# Minibinder variants against a putative hydrogenase maturation protease

The target is a putative hydrogenase maturation protease from Chloroflexota.

Target sequence: MAEFIDEDAFTNKTLVLGIGNAWRGDDAVGLLAAQALRARKLPGVTVMEASAVDPSLIALWQGYERLVLIDAVVSGAAPGSVHCFDLSQRPLPTDLFSCSTHSFDLAAVIELARTLRQLPPQVWLFGVEAHELSSGQPVSAAVRMGLVHCIDRIVESLQI

Starting binder: SNPAKDELVARLYKGLMRLVLGQAFDPDAPPISDEQIREADAALEFLRDYYAEASRAGDPEARRNAYKAIIAYRAVRVLREQQQ

Predicted structure:
Amino acid sequence: MAEFIDEDAFTNKTLVLGIGNAWRGDDAVGLLAAQALRARKLPGVTVMEASAVDPSLIALWQGYERLVLIDAVVSGAAPGSVHCFDLSQRPLPTDLFSCSTHSFDLAAVIELARTLRQLPPQVWLFGVEAHELSSGQPVSAAVRMGLVHCIDRIVESLQI
Amino acid sequence: SNPAKDELVARLYKGLMRLVLGQAFDPDAPPISDEQIREADAALEFLRDYYAEASRAGDPEARRNAYKAIIAYRAVRVLREQQQ
Repeated sequence: MAEFIDEDAFTNKTLVLGIGNAWRGDDAVGLLAAQALRARKLPGVTVMEASAVDPSLIALWQGYERLVLIDAVVSGAAPGSVHCFDLSQRPLPTDLFSCSTHSFDLAAVIELARTLRQLPPQVWLFGVEAHELSSGQPVSAAVRMGLVHCIDRIVESLQI
Repeated sequence: SNPAKDELVARLYKGLMRLVLGQAFDPDAPPISDEQIREADAALEFLRDYYAEASRAGDPEARRNAYKAIIAYRAVRVLREQQQ
């Protein structure tokens, strides 16, 4: 869990939250993207990482105007493909995912936060299409290329 | 930790989340019934007690699991109030 709960929320407008599991191959991509974005020192942007996806995440994004989520997805597209979902006004389509990732649990937490009026007014999910999710595997080459593309699209979308 | 209570907390969380997600994803979902609210309120009483018990025992995982179920309960109450 990040240590910025109840930090002065008006210091930064945007939270980037990378989600993943460092031990499950391409499921590390959200964490790696967050680490790369943190290194860019983007103005107005706070970066956090999470490996547990449950309602405790809701506290992390209180006070931000924009939440940018980064996660691995499985949709049948080519590995490394980058998807952008605008969740500000509508749920993530849960029938999009066909394998064991935490994307369904993430969708549930987002809808829980929306119900509680605890979701930022702008919410984007950038999904990187995963190939290899086996325990102990390195991030695949296709997904590493997708990571670079994902970071560029996020930076472009933020219009810093 | 108490394995029977841990399993009950998990079931209560799933049941509460099913109500929340049903309203979010099923356009034909019926309103949350009086019976479902009574069950949710009873669940909250147990969850608060277990949260306190887990806190006294220094069991952060049990505490977190009770907490997340309590959050799901809050959403069920919000949905019920919106339906009235």

All structures here, and all verdicts on whether binding rises, falls or holds, are computed rather than measured.

## Trial 1

The starting binder is the first template, the best design so far. The mutation is leucine 79 to phenylalanine, in helix 3, where the leucine rests against target Thr115. This is predicted to weaken binding greatly. No reliable complex emerges, perhaps because the rigid ring fits poorly beside Thr115. Leu79 stays.

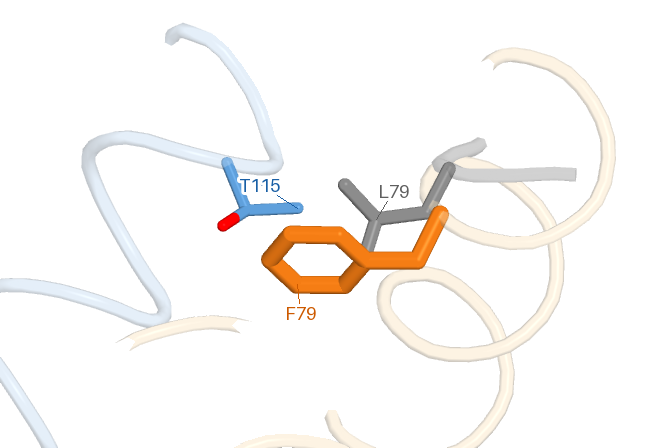
Leucine 79 to phenylalanine beside target Thr115, with the old side chain gray, the new one orange and the target's residues blue. In every panel, a dashed line is a polar contact in that particular model; the discussion ignores those that don't recur across predictions.

## Trial 2

Isoleucine 71 to valine comes with arginine 74 to methionine, both in helix 3. The isoleucine lies against target Pro55 and Leu112, and the arginine grazes target Leu116. Predicted consequence: greatly weakened binding. The binder's placement becomes uncertain. Shortening a hydrophobic contact could be responsible, as could losing the charge. Neither mutation is kept.

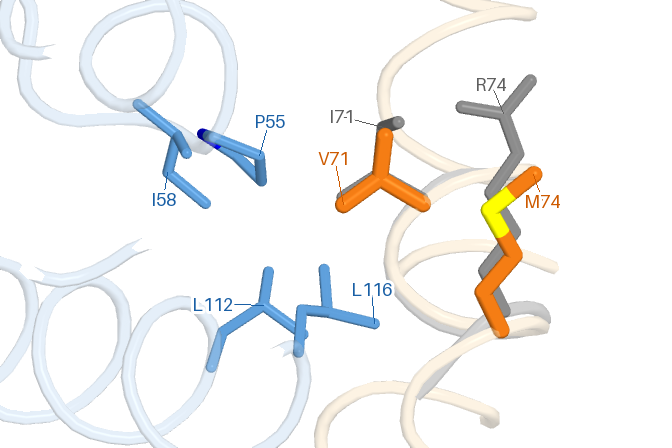
Isoleucine 71 to valine and arginine 74 to methionine, with target Pro55, Ile58, Leu112 and Leu116.

## Trial 3

Alanine 24 to isoleucine enlarges a helix 1 residue that touches target Glu111. Per the model, it probably boosts affinity. Ile24 still meets Glu111, plausibly covering more of its nonpolar stem. Binder Phe25 trades target Pro91 for Ala108, binder Arg64 settles against target Ser56, and binder Ala75 leaves target Thr115. This variant becomes the template.

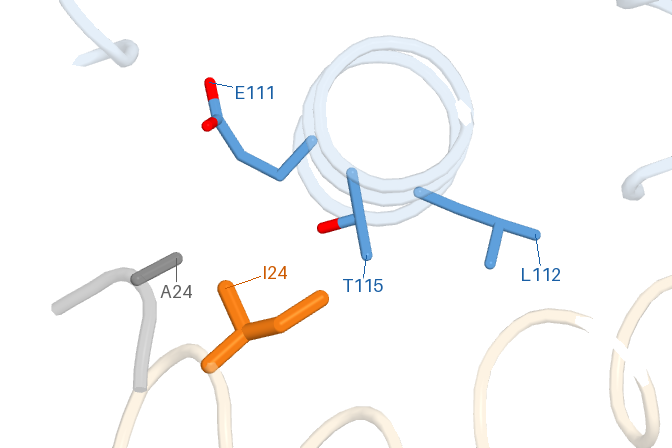
Alanine 24 to isoleucine, with target Glu111, Leu112 and Thr115.

## Trial 4

Isoleucine 24 to tyrosine changes the same contact with target Glu111. With this mutation, modelled binding is likely to be far poorer. No dependable binding mode is found. Since isoleucine outranks both alanine and tyrosine, the site seems to suit a medium-sized aliphatic group. Ile24 stays.

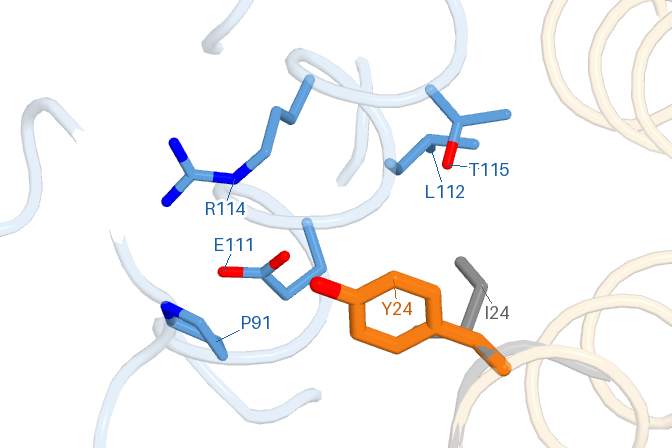
Isoleucine 24 to tyrosine, overlaid on the template's pose, with target Pro91, Glu111, Arg114 and Thr115.

## Trial 5

Lysine 68 to valine replaces a helix 3 residue that forms a salt bridge with target Asp54. With valine tried, binding drops sharply, per the model. Val68 touches target Pro55 instead. Binder Ala75 regains target Thr115, while binder Phe25 and Arg64 lose their packing against target Ala108 and Ser56, respectively. The missing charge pair is the likely cost, and Lys68 stays.

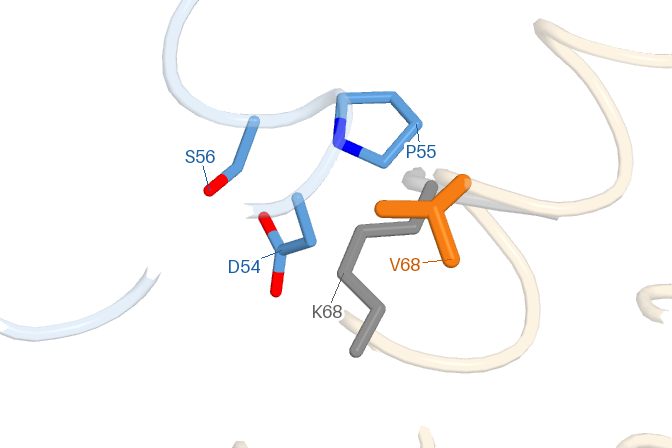
Lysine 68 to valine, with target Asp54, Pro55 and Ser56.

## Trial 6

Asparagine 2 to serine, in a loop, accompanies alanine 66 to valine, in helix 3. Neither original residue contacts the target consistently. The pair has essentially no effect on predicted binding. The replacements also stay clear of the target, which probably explains the tolerance. The template is unchanged.

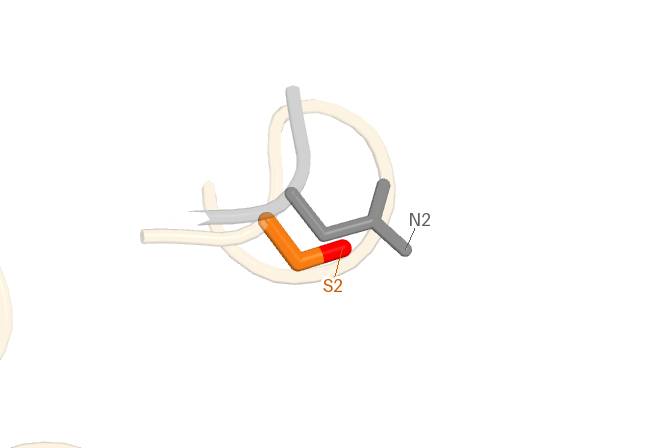
Asparagine 2 to serine, with no target residue near enough to draw.

## Trial 7

Arginine 64 to methionine comes with glutamine 82 to arginine, both in helix 3. Arg64 forms a salt bridge with target Asp54 and a hydrogen bond to target Ser56, which it also lies against; Gln82 has no regular partner. Computed consequence: strengthened binding.

Met64 gives up the polar interactions but remains against Ser56. Arg82 hydrogen-bonds to the backbone of target Thr115, despite the nearby positive charge of target Arg117. That bond may secure the end of helix 3, though neither mutation can be credited separately. Both enter the template.

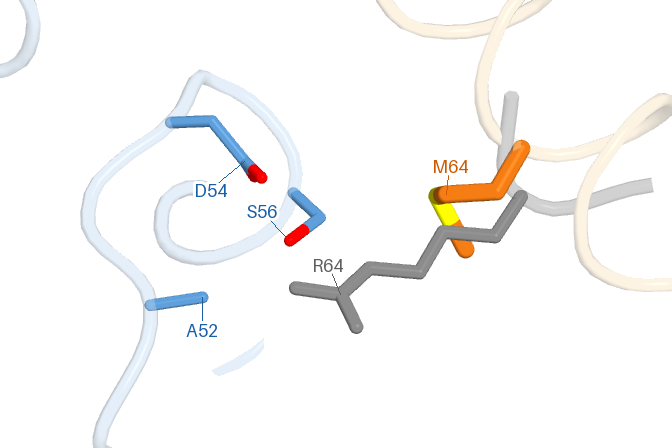
Arginine 64 to methionine, with target Ala52, Asp54 and Ser56.

## Trial 8

Tyrosine 13 to isoleucine, in helix 1, joins isoleucine 71 to valine. Both original residues touch target Pro55, and Ile71 also meets target Leu112. Per the model, the pair probably lowers affinity severely. The complex is too uncertain to read, but smaller side chains may leave Pro55 poorly covered. Val71 is shared with trial 2, making it a suspect without isolating it. Both are discarded.

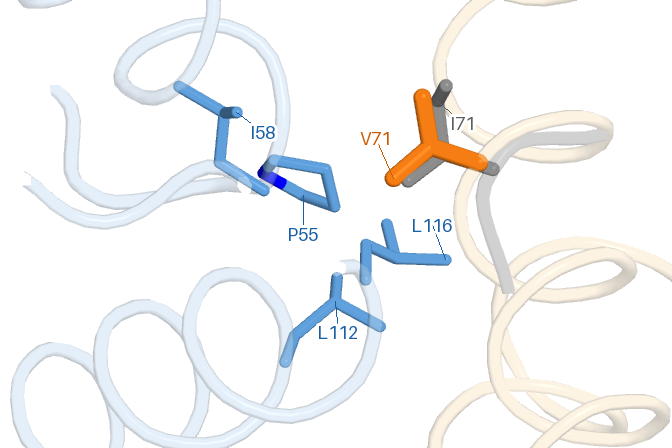
Isoleucine 71 to valine, with target Pro55, Ile58, Leu112 and Leu116.

## Trial 9

Phenylalanine 25 to methionine, in helix 1, is paired with valine 78 to histidine, in helix 3. The original residues sit against target Glu111 and Thr115, respectively. If both mutations are made, binding is expected to be far poorer. No trustworthy pose results. Losing the flat phenyl surface or putting a larger, polar ring against Thr115 could each spoil the fit. The template stands.

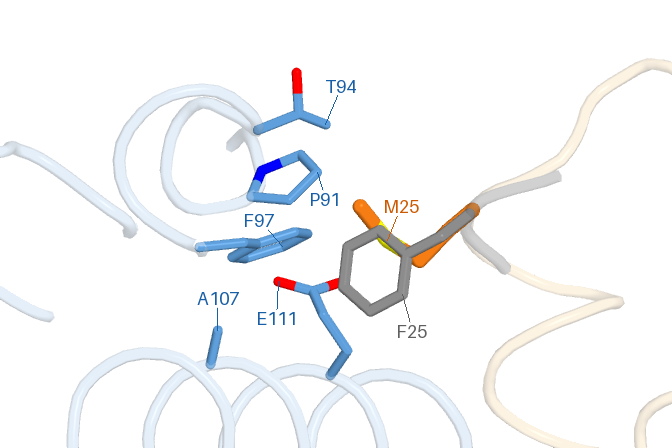
Phenylalanine 25 to methionine, overlaid on the template's pose, with target Pro91, Phe97, Ala107 and Glu111.

## Trial 10

Arginine 74 to histidine and leucine 79 to alanine alter a glancing contact with target Leu116 and a firmer one with target Thr115. With these tried, binding falls steeply, per the model. The binder cannot be placed reliably. Alanine may be too short to reach Thr115, although the histidine could also contribute. Neither is retained.

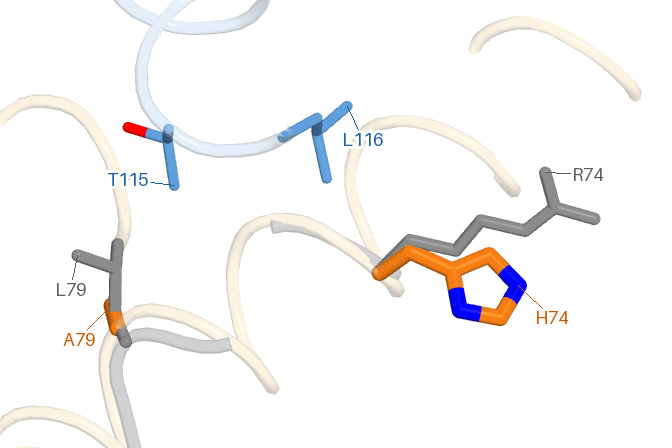
Arginine 74 to histidine and leucine 79 to alanine, overlaid on the template's pose, with target Thr115 and Leu116.

## Trial 11

Isoleucine 71 to tyrosine and alanine 75 to valine enlarge residues one helical turn apart. Ile71 contacts target Pro55 and Leu112, and Ala75 contacts target Leu116. The pair greatly weakens predicted binding. No clear docking arrangement remains, possibly because the added bulk holds helix 3 off the target. The template is unchanged.

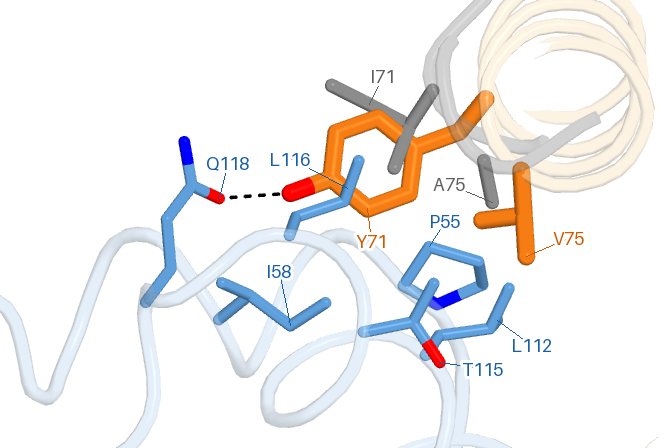
Isoleucine 71 to tyrosine and alanine 75 to valine, with target Pro55, Leu112, Thr115 and Leu116.

## Trial 12

Alanine 72 to valine changes a helix 3 residue with no persistent target contact. Modelled consequence: strengthened binding. Val72 brushes target Pro55 and Leu112, while binder Met17 and Ile71 lose their packing against Leu112. Valine may fill a small hydrophobic gap, but the contacts alone do not explain the gain. Val72 joins the template.

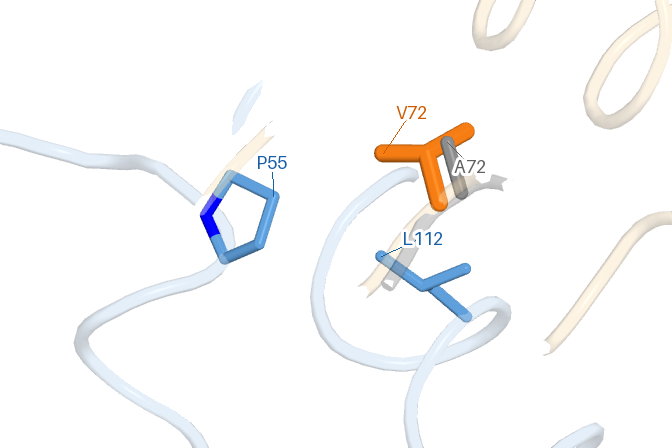
Alanine 72 to valine, with target Pro55 and Leu112.

## Trial 13

Arginine 74 to tyrosine comes with arginine 82 to threonine. Arg74 skims target Leu116, and Arg82 hydrogen-bonds to the target's Thr115 backbone near Arg117. Per the model, the pair probably lowers affinity a great deal. The new contacts cannot be assigned with confidence. Threonine is likely too short for that bond, and replacing Arg74 may add to the loss. Both arginines stay.

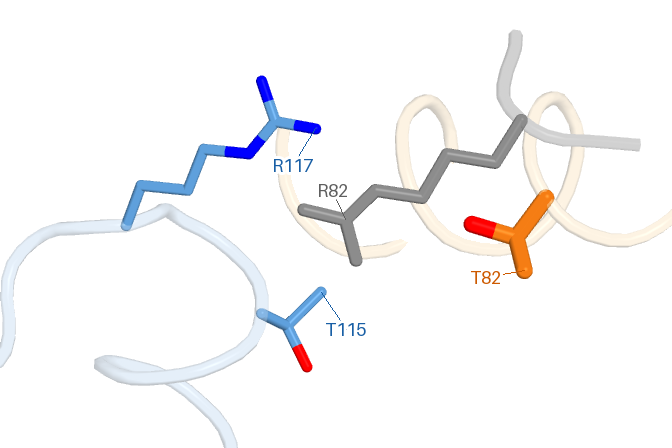
Arginine 82 to threonine, with target Thr115 and Arg117.

## Trial 14

Phenylalanine 25 to proline replaces the aromatic ring lying against target Glu111. If this mutation is made, binding is expected to be much poorer. Pro25 makes no lasting target contact, and binder Leu21 loses its contact with target Phe104. Proline lacks a backbone amide hydrogen, so it may distort helix 1 as well as removing contact surface. Phe25 stays.

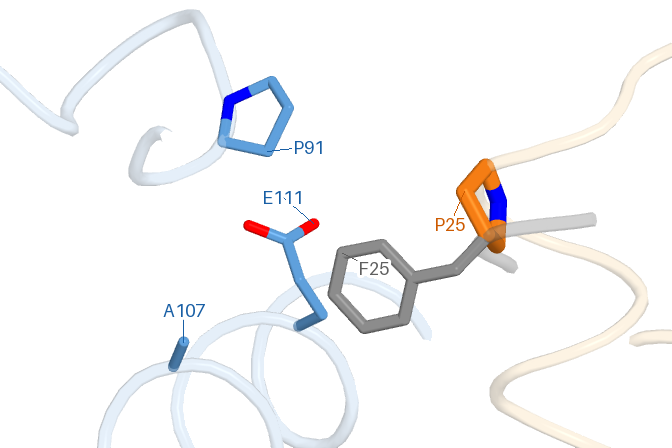
Phenylalanine 25 to proline, with target Pro91, Ala107 and Glu111.

## Trial 15

Tyrosine 13 to tryptophan and valine 78 to glutamine change residues touching target Pro55 and Thr115, respectively. With both tried, computed binding drops sharply. The binder docks differently: Trp13 meets target Thr115, while Gln78 touches target Pro55 and Phe104 and hydrogen-bonds to target Ser103. This suggests that the original orientation cannot accommodate the larger ring, the polar amide or both. Neither is kept.

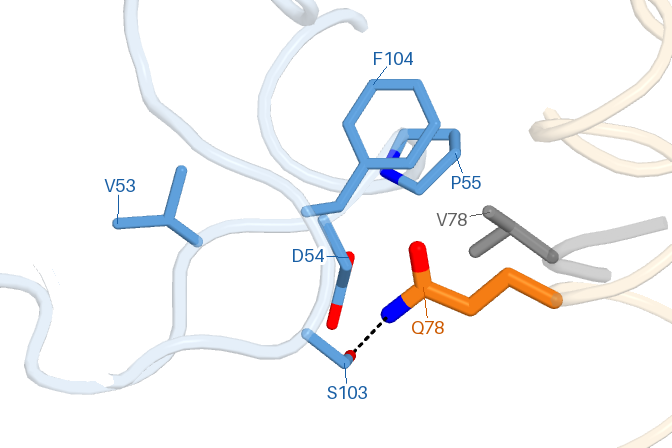
Valine 78 to glutamine, with the template overlaid on the variant's pose, near target Pro55, Ser103 and Phe104.

## Trial 16

Lysine 68 to tyrosine accompanies valine 78 to threonine. Lys68 lies along target Asp54 and Pro55, pairing with the aspartate's charge, and Val78 touches target Thr115. The mutations are predicted to weaken binding greatly. No credible complex emerges. Losing the salt bridge would fit trial 5, though added polarity at binder position 78 may matter too. The template stands.

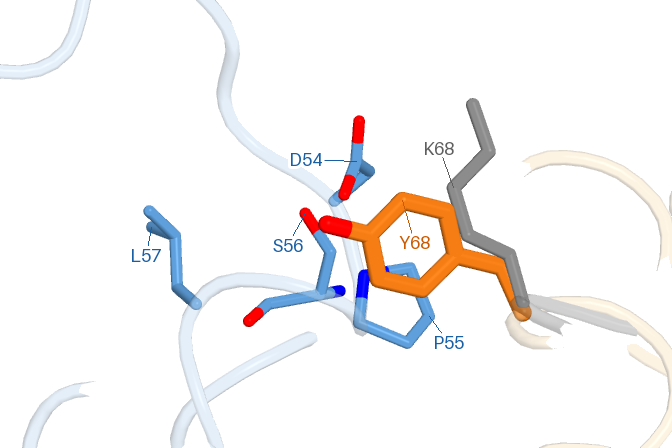
Lysine 68 to tyrosine, overlaid on the template's pose, with target Asp54, Pro55, Ser56 and Leu57.

## Trial 17

Valine 20 to methionine, in helix 1, is combined with arginine 74 to leucine. The original residues only graze target Leu112 and Leu116, respectively. Predicted consequence: greatly weakened binding. The pose is unresolved, and such light contacts hardly explain why. Methionine may crowd the interface, or Arg74 may matter for its charge. Both mutations are dropped.

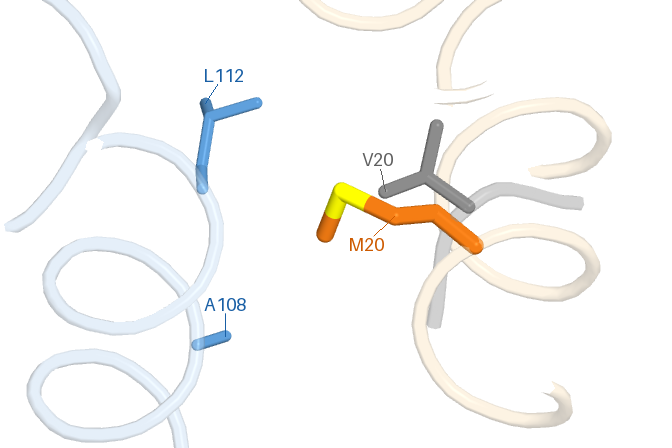
Valine 20 to methionine, with target Ala108 and Leu112.

## Trial 18

Tyrosine 67 to glutamate replaces a helix 3 residue in faint contact with target Ser56 and Ala59. With glutamate tried, binding holds about steady, per the model. Glu67 has no consistent target partner, suggesting a peripheral position. Binder Phe25 and Ile71 pick up target Ala108 and Leu112, respectively, while binder Tyr13 loses target Pro55. The template keeps Tyr67.

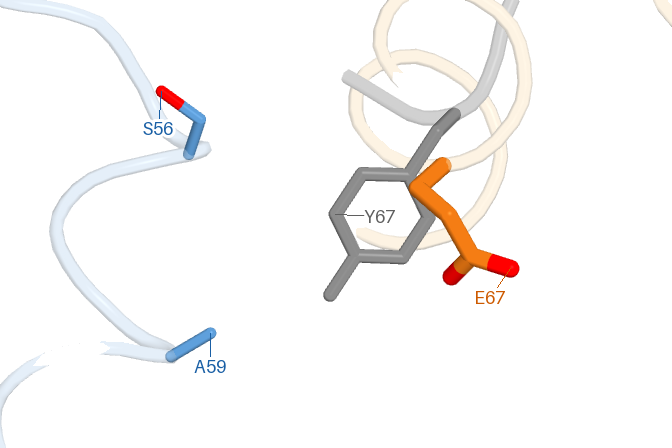
Tyrosine 67 to glutamate, with target Ser56 and Ala59.

## The best design and what the target favors

The best design comes from trial 12 and is predicted to bind far better than the start. It carries alanine 24 to isoleucine, arginine 64 to methionine, alanine 72 to valine and glutamine 82 to arginine.

Final binder: SNPAKDELVARLYKGLMRLVLGQIFDPDAPPISDEQIREADAALEFLRDYYAEASRAGDPEARMNAYKAIIVYRAVRVLRERQQ

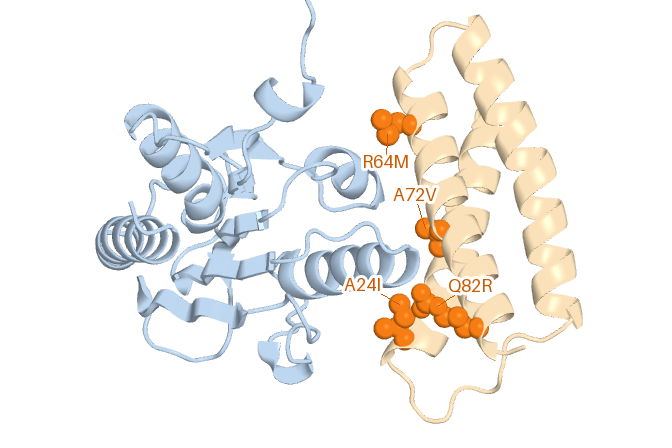
The final complex, with the target pale blue, the binder pale orange and side chains that differ from the start as orange spheres.

The predictions favor a largely hydrophobic face built from binder helices 1 and 3. On helix 1, Tyr13 and Met17 cover target Pro55, Leu21 meets target Phe104 and Ala108, and aliphatic Ile24 and aromatic Phe25 lie against target Glu111. On helix 3, Ile71 meets target Pro55 with compact Val72 alongside, small Ala75 faces target Leu116, and Val78 and Leu79 rest on target Thr115. Positive side chains complete the interface: Lys68 pairs with target Asp54, and Arg82, favored together with Met64, reaches the target's Thr115 backbone.

The predictions disfavor aromatic rings at binder positions 24 and 79, proline at 25 and loss of the charge at 68. Resizing 13, 20, 71 or 75, making 78 polar and replacing Arg74 also look risky, although these changes appear only in pairs. The favored adjustment is modest aliphatic growth at 24 and 72, with the Lys68 salt bridge left in place.